# Designing a minibinder for an archaeal reductase component

The surface this binder covers, on archaeal glycine/sarcosine/betaine reductase complex component A, combines short helices with loops. It offers small residues, exposed backbone, aromatic rings and several acidic side chains.

Target sequence: MKLGEKKIIIIGDRDGVHGEEIEDALKRMGYKPVFSCTECFVCTAAGSVDFPNQQKIKELAQTGRPEDFAVLLGVADSEGAEVHARTVTTGDPSYSGVLSGVELHLPVYHMFEPEVKNQVDKSVYDETIGVVEQSLNKKIVDDTIATVRRIREEGSAK

The starting binder has three helices and 64 residues: MEEILEYLEEILEQGFRNAPDIGKIREFLRRRLERLKRELRRRGLEEYIPRFREIFERIERKYQ

Modelled complex:
Amino acid sequence: MKLGEKKIIIIGDRDGVHGEEIEDALKRMGYKPVFSCTECFVCTAAGSVDFPNQQKIKELAQTGRPEDFAVLLGVADSEGAEVHARTVTTGDPSYSGVLSGVELHLPVYHMFEPEVKNQVDKSVYDETIGVVEQSLNKKIVDDTIATVRRIREEGSAK
Amino acid sequence: MEEILEYLEEILEQGFRNAPDIGKIREFLRRRLERLKRELRRRGLEEYIPRFREIFERIERKYQ
């Protein structure tokens, strides 16, 4: 997957990599994300992606085919990664927002995945996304990556 | 904080109304409550835990 060929949607997290940091890193690489947000677990309390952000993602998905997009996640645990990844693929698992029952099947990746990480200059990555990655237990990083990969594969089988 | 509590109530109401399986949504939300309690404690906001729990319990009763 090549980020330069995609309509890039960023979903950061207050307790992980903030969307602003991901967006800045991508802009330094010459990419132009079409949407960026930062989710806050406490603010949504039930773990759903914020309702206005779900609406915007739904609208953006209508501007192209699913494969035209790449959703990039910054959330720093596997439970949050599952919620964010499912919301943009098979539907909002809380059933509360506009993506409840809506199967967008957008290709979803985590910023920690080598396939994505390697598309950012090491120096840029290390001073931004890498700060968060290095602060986490390796098992947490690995579980988060594995969760997003699993859900991406499930979404692509449609 | 009051805005967050109102939003939680809206999320729970819609989740229970829309979910195809009450058991699935109940288990999902119970796990989210446990994580929420940990996050509130970490941030020094544990005094709000009873209010969050009260909303969860009230909505769960409504949709039994």
């Amino acid at each position: 997957m090549k980020l330069g060929e995609k309509k890039i949607i960023i979903i950061g997290d207050r307790d992980g990599v903030h969307g602003e940091e991901i967006e800045d890193a991508l802009k330094r690489m010459g990419y132009k994300p079409v949407f960026s947000c930062t989710e806050c677990f406490v603010c949504t309390a039930a773990g759903s992606v914020d309702f206005p952000n779900q609406q915007k993602i739904k609208e953006l998905a209508q501007t192209g085919r699913p494969e035209d997009f790449a959703v990039l996640l910054g959330v720093a645990d596997s439970e949050g990664a599952e919620v964010h990844a499912r919301t943009v693929t098979t539907g909002d698992p809380s059933y509360s927002g506009v993506l409840s029952g809506v199967e967008l099947h957008l290709p979803v990746y985590h910023m920690f995945e080598p396939e994505v990480k390697n598309q950012v200059d090491k120096s840029v990555y290390d001073e931004t996304i890498g700060v968060v990655e290095q602060s986490l237990n390796k098992k947490i990083v690995d579980d988060t990556i594995a969760t997003v990969r699993r859900i991406r594969e499930e979404g692509s089988a449609k | 904080m009051e805005e967050i509590l109102e939003y939680l109530e809206e999320i729970l109401e819609q989740g229970f109304r829309n979910a195809p399986d009450i058991g699935k949504i109940r288990e999902f939300l119970r796990r989210r409550l446990e994580r929420l309690k940990r996050e509130l404690r970490r941030r020094g906001l544990e005094e709000y835990i009873p209010r969050f729990r009260e909303i969860f319990e009230r909505i769960e009763r409504k949709y039994q």

All structures and effects here come from computation, with nothing measured experimentally. Substitutions always refer to the binder, and each design is built on and compared with the running best.

## The second helix and the loop before it

What does F28->Y do in the second helix? Result: the predicted effect is neutral. Phenylalanine rests against target V83, P93 and S94. Tyrosine gives up V83, keeps the other two and hydrogen-bonds to the backbone of target G47, with no net benefit. The starting design remains the running best.

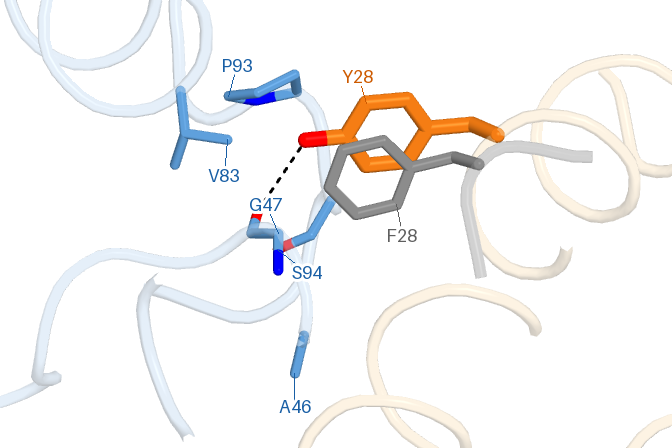
F28->Y near target G47, V83, P93 and S94, with the old side chain gray, the new one orange and target residues blue. Dashes in these pictures mark polar contacts in a single prediction; the text goes by what most predictions agree on, which may be fewer bonds.

How about R43->K, farther along that helix? Result: the modelled interface is about as good as before, so arginine stays. Both residues form a salt bridge with target D15 and touch target V42, suggesting that either positive side chain serves.

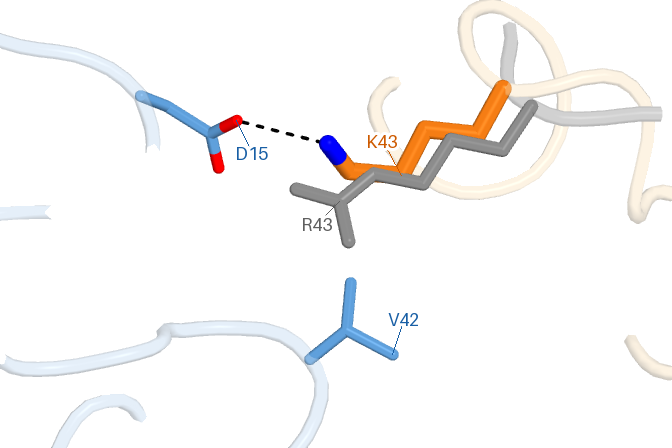
R43->K beside target D15 and V42.

What happens with P20->G, in the loop between the first two helices? Result: the modelled interaction gets weaker, and the substitution is dropped. Proline lies against target Y95, whereas the glycine design cannot be placed reliably. Glycine may cost both a nonpolar contact and loop rigidity.

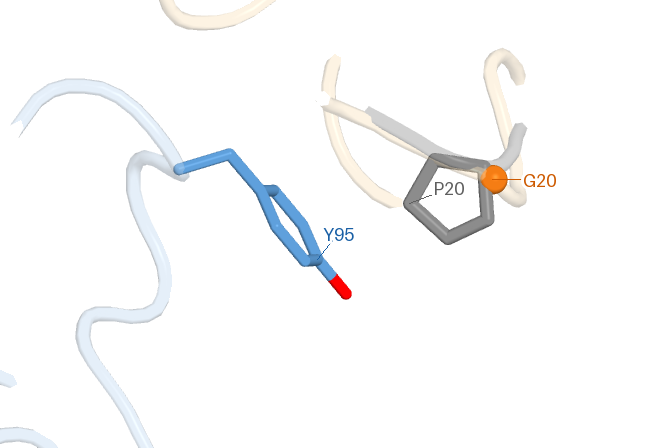
P20->G next to target Y95.

What follows from L29->H + R32->Q in the second helix? Result: the modelled interface improves, making this the running best. Arginine touched target F41 and A46, hydrogen-bonded to the A46 backbone and paired with target E79. Glutamine instead lies along target A45, A46 and G47, where a shorter, neutral side chain may fit more easily. Neither residue at position 29 contacts the target consistently, but the credit cannot be divided between the substitutions.

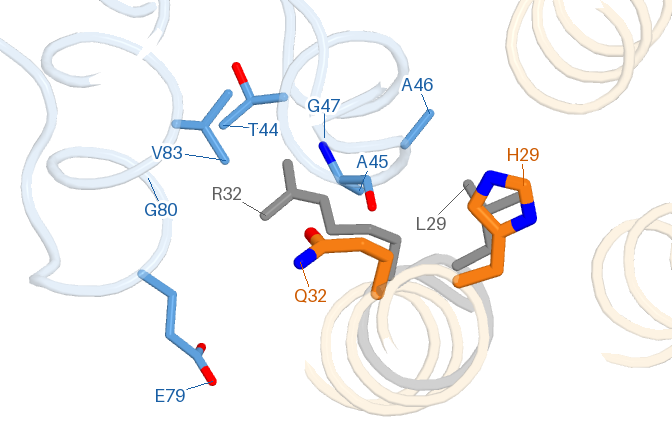
L29->H + R32->Q near target A45, A46, G47 and E79.

And L36->D + R43->P, on the same helix? Result: this is a poorer predicted binder and is set aside. Leucine covered target F41 and A45, while aspartate reaches only A45. Proline loses arginine's contact with target F41 and its salt bridge to target D15. Lost nonpolar packing, lost charge pairing or a disturbed helix could each be responsible.

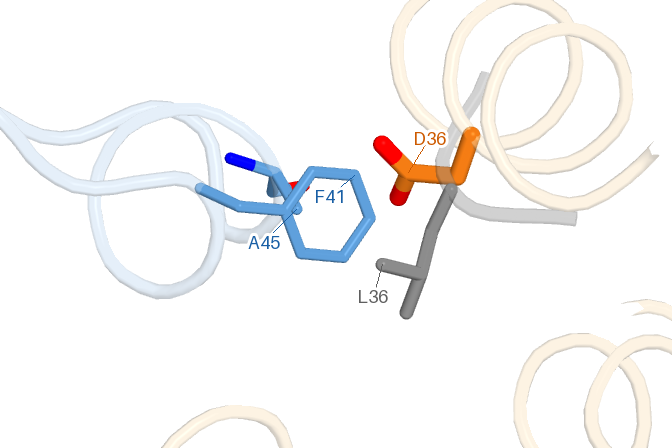
L36->D beside target F41 and A45.

## The first helix, the loop and the acidic edge

What does G15->L do in the first helix? Result: the modelled interface deteriorates sharply, so glycine stays. Glycine only grazes target S94, Y95 and S96, and with leucine no dependable binding arrangement emerges. There is probably too little room for the side chain.

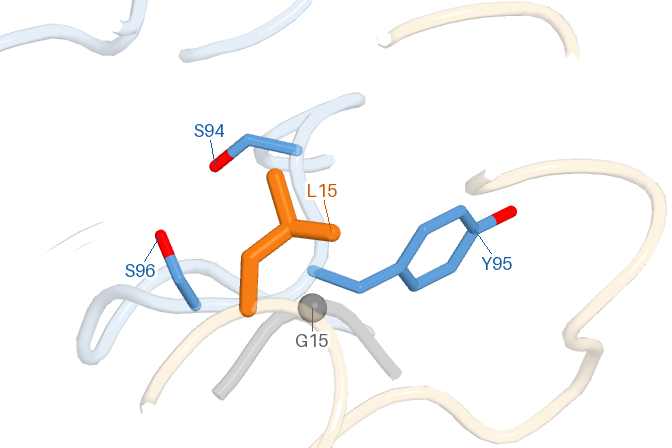
G15->L facing target S94, Y95 and S96.

Does E39->D, in the second helix, matter? Result: predicted binding hardly changes, and glutamate is retained. Glutamate touches target F41 and sits near the negative D77. Aspartate touches target V42 and sits near D15, trading one like-charged neighbor for another.

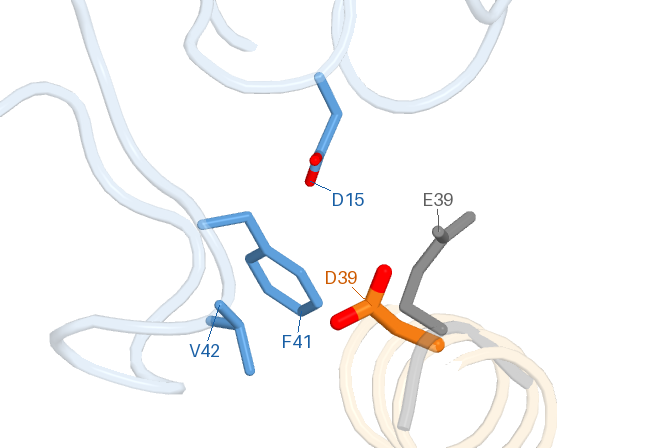
E39->D near target D15, F41 and V42.

What about A19->E in the loop? Result: the modelled interaction holds steady, and the substitution is not kept. Both residues touch target Y95, so the added length and charge apparently find no useful partner.

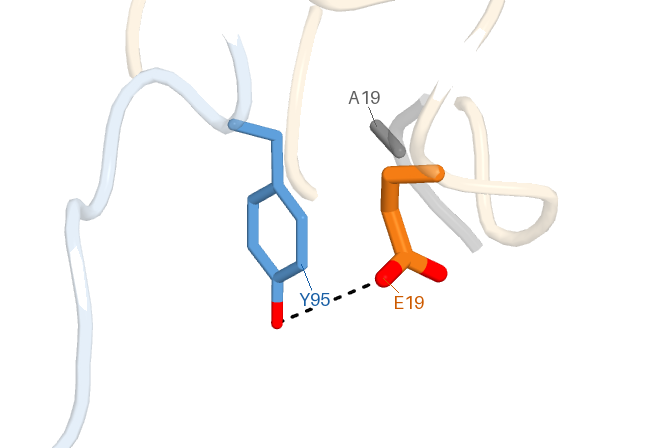
A19->E beside target Y95.

How does A19->S + E39->K fare at those two positions? Result: the design is an equally good predicted binder, leaving the running best unchanged. Serine preserves the contact with target Y95. Lysine still touches target F41 and replaces a like-charge encounter with a salt bridge to target D15. The contacts do not explain why this brings no gain.

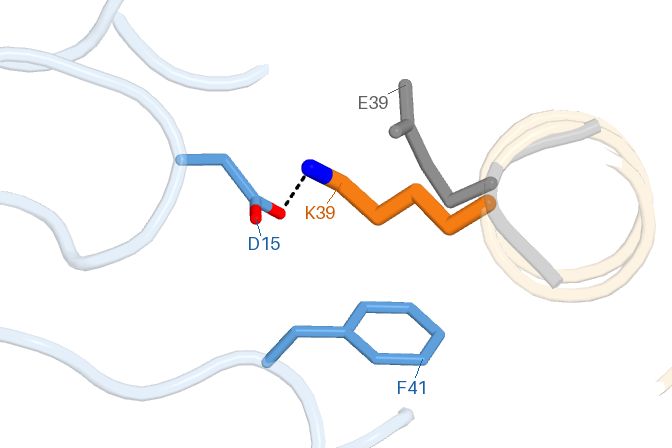
E39->K near target D15 and F41.

What comes of G15->H + P20->I, in the first helix and loop? Result: the predicted effect is strongly negative, and both are discarded. Glycine and proline sat by the target's S94–S96 loop, but the new design has no trustworthy placement. Crowding at position 15 would agree with the leucine result, although losing proline may also contribute.

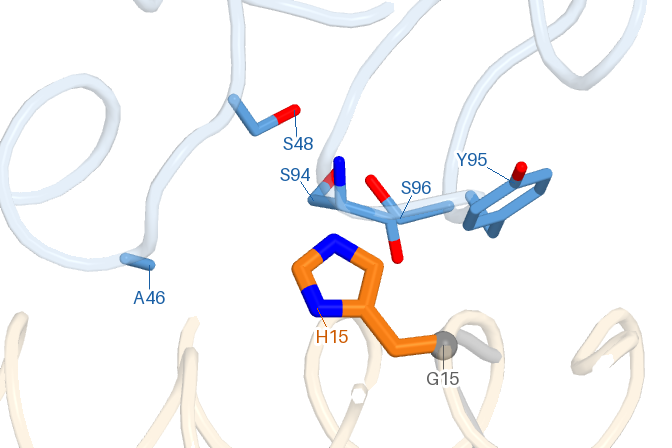
G15->H, laid onto the earlier design's pose, near target S94, Y95 and S96.

What does Q32->S + R35->Y offer in the second helix? Result: the modelled interface neither improves nor deteriorates, so neither is kept. Serine retains glutamine's contact with target A46 and hydrogen-bonds to the backbone of target A45. Tyrosine gives up arginine's salt bridges to target D77 and E79, but spreads across that patch and hydrogen-bonds to D77 and the backbone of target G80. Gains and losses may cancel.

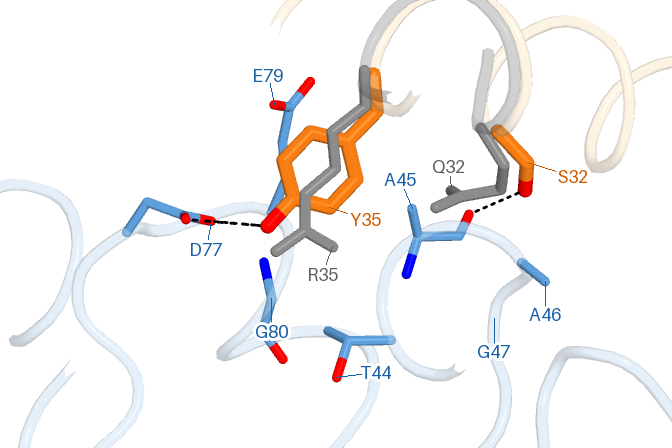
Q32->S + R35->Y among target A45, A46, D77, E79 and G80.

And R38->K, one turn onward? Result: the predicted effect is negligible, and arginine remains. Its salt bridge with target E79 disappears, and lysine finds no lasting partner, so that bridge seems to contribute little.

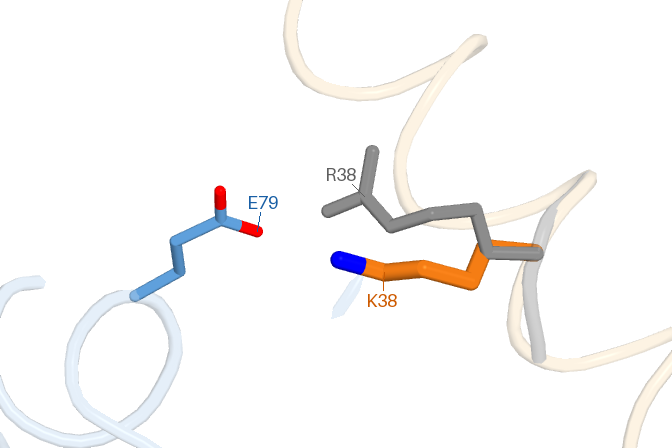
R38->K near target E79.

## The target's alanine and proline loops

What happens with L8->Y in the first helix? Result: the modelled interaction gets stronger, and this design becomes the running best. Leucine only brushed target V42 and A46, whereas tyrosine sits against target A45 and A46. Its broad ring plausibly covers these small nonpolar residues better, though neighboring contacts shift too.

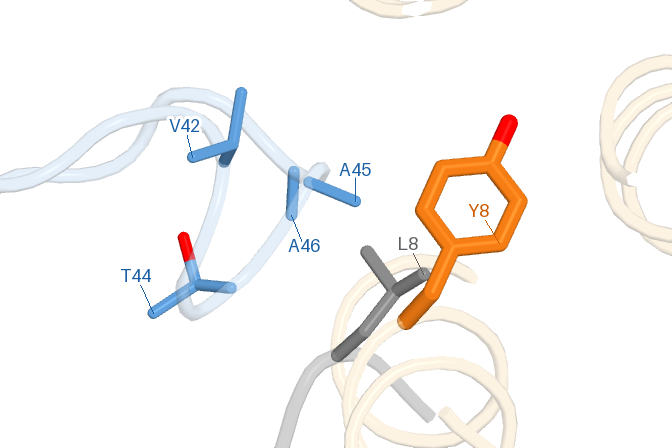
L8->Y near target V42, T44, A45 and A46.

What does F28->L do in the second helix? Result: this is a much poorer predicted binder, and it is rejected. Leucine keeps phenylalanine's contacts with target P93 and S94 but loses V83. Tyrosine lost V83 earlier without penalty, so the missing aromatic ring is the likelier cause.

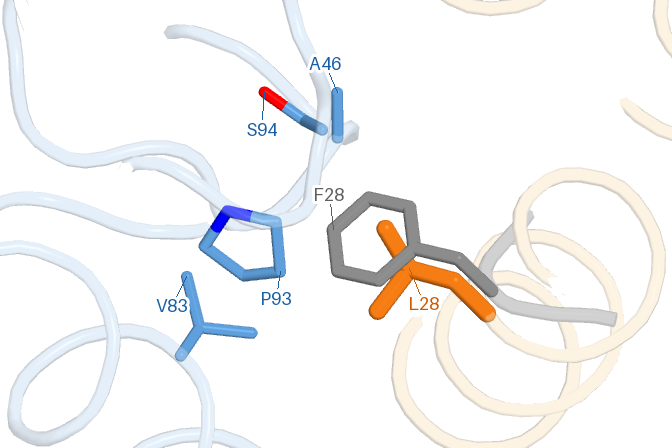
F28->L near target V83, P93 and S94.

How does I11->W fare in the first helix? Result: predicted binding stays about level, and isoleucine is kept. Isoleucine touches target A46, F51 and S96. Tryptophan leaves F51, reaches target G47, S48 and S94, and hydrogen-bonds to S48 and S96. Binder Y8 meanwhile loses target A46, which may offset these additions.

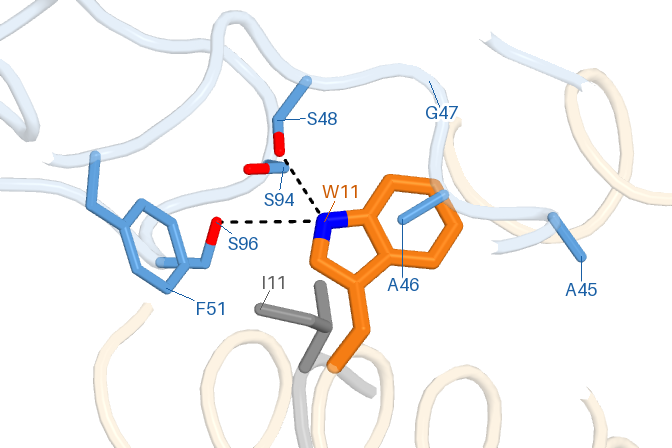
I11->W among target A46, G47, S48, F51, S94 and S96.

What does F28->Y do now that the binder carries Y8, H29 and Q32? Result: the predicted effect is positive, giving a new running best. As before, tyrosine lets go of target V83, stays against P93 and S94, and hydrogen-bonds to the G47 backbone. This time binder H29 also hydrogen-bonds to the backbone of target S94, and binder I25 reaches target Y95. The value of the hydroxyl appears to depend on the surrounding residues.

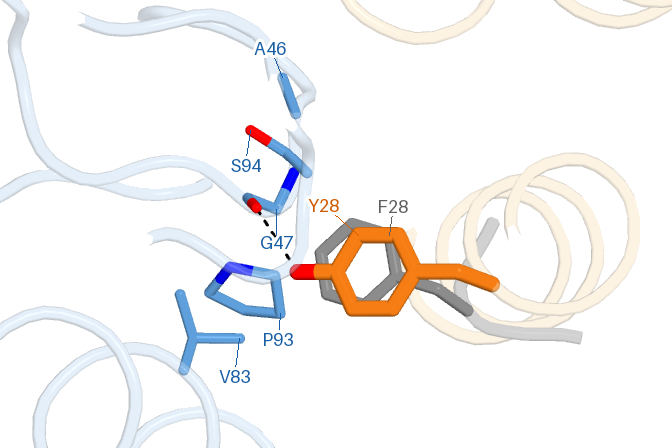
F28->Y near target G47, V83, P93 and S94.

What follows from Y28->R + R43->K in the second helix? Result: the modelled interface deteriorates, and the pair is not carried forward. Arginine at 28 hydrogen-bonds to the backbone of target P93 but loses tyrosine's contacts with G47 and S94. Lysine at 43 maintains the bridge to target D15. Because R43->K alone was neutral in the starting design, losing the ring is the more probable explanation.

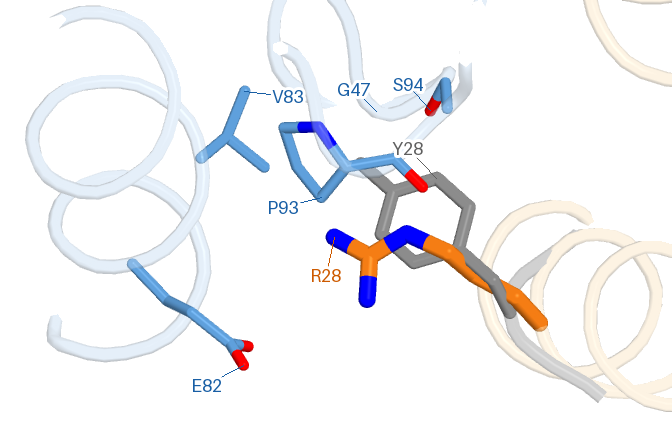
Y28->R near target G47, P93 and S94.

## The whole interface

The best design carries L8->Y + F28->Y + L29->H + R32->Q. It is a far better predicted binder than the starting design, and its interface is modelled with confidence.

Final sequence: MEEILEYYEEILEQGFRNAPDIGKIREYHRRQLERLKRELRRRGLEEYIPRFREIFERIERKYQ

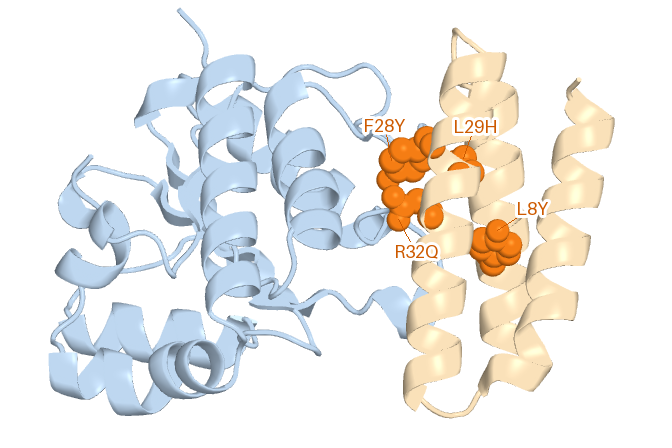
The final complex, with the target pale blue, the binder pale orange and the changed side chains as orange spheres.

The predictions favor aromatic rings over the target's loops: tyrosine at binder position 8 against target A45, and at 28 against target P93 and S94, with a hydrogen bond to the G47 backbone. Binder H29 and Q32, favored as a pair, meet target S94 and G47 respectively. Near the target's S94–S96 loop, the predictions favor keeping glycine at binder position 15 and proline at 20.

Leucine at binder position 36 and a positive residue at 43, facing target F41 and D15, look worth retaining, although they were only removed together. Binder positions 11, 19, 35, 38 and 39 tolerated the alternatives tried, and extra hydrogen bonds or salt bridges did not guarantee a predicted gain. The changes to avoid are bulk at position 15, replacing the proline at 20, a nonaromatic residue at 28, and L36->D + R43->P.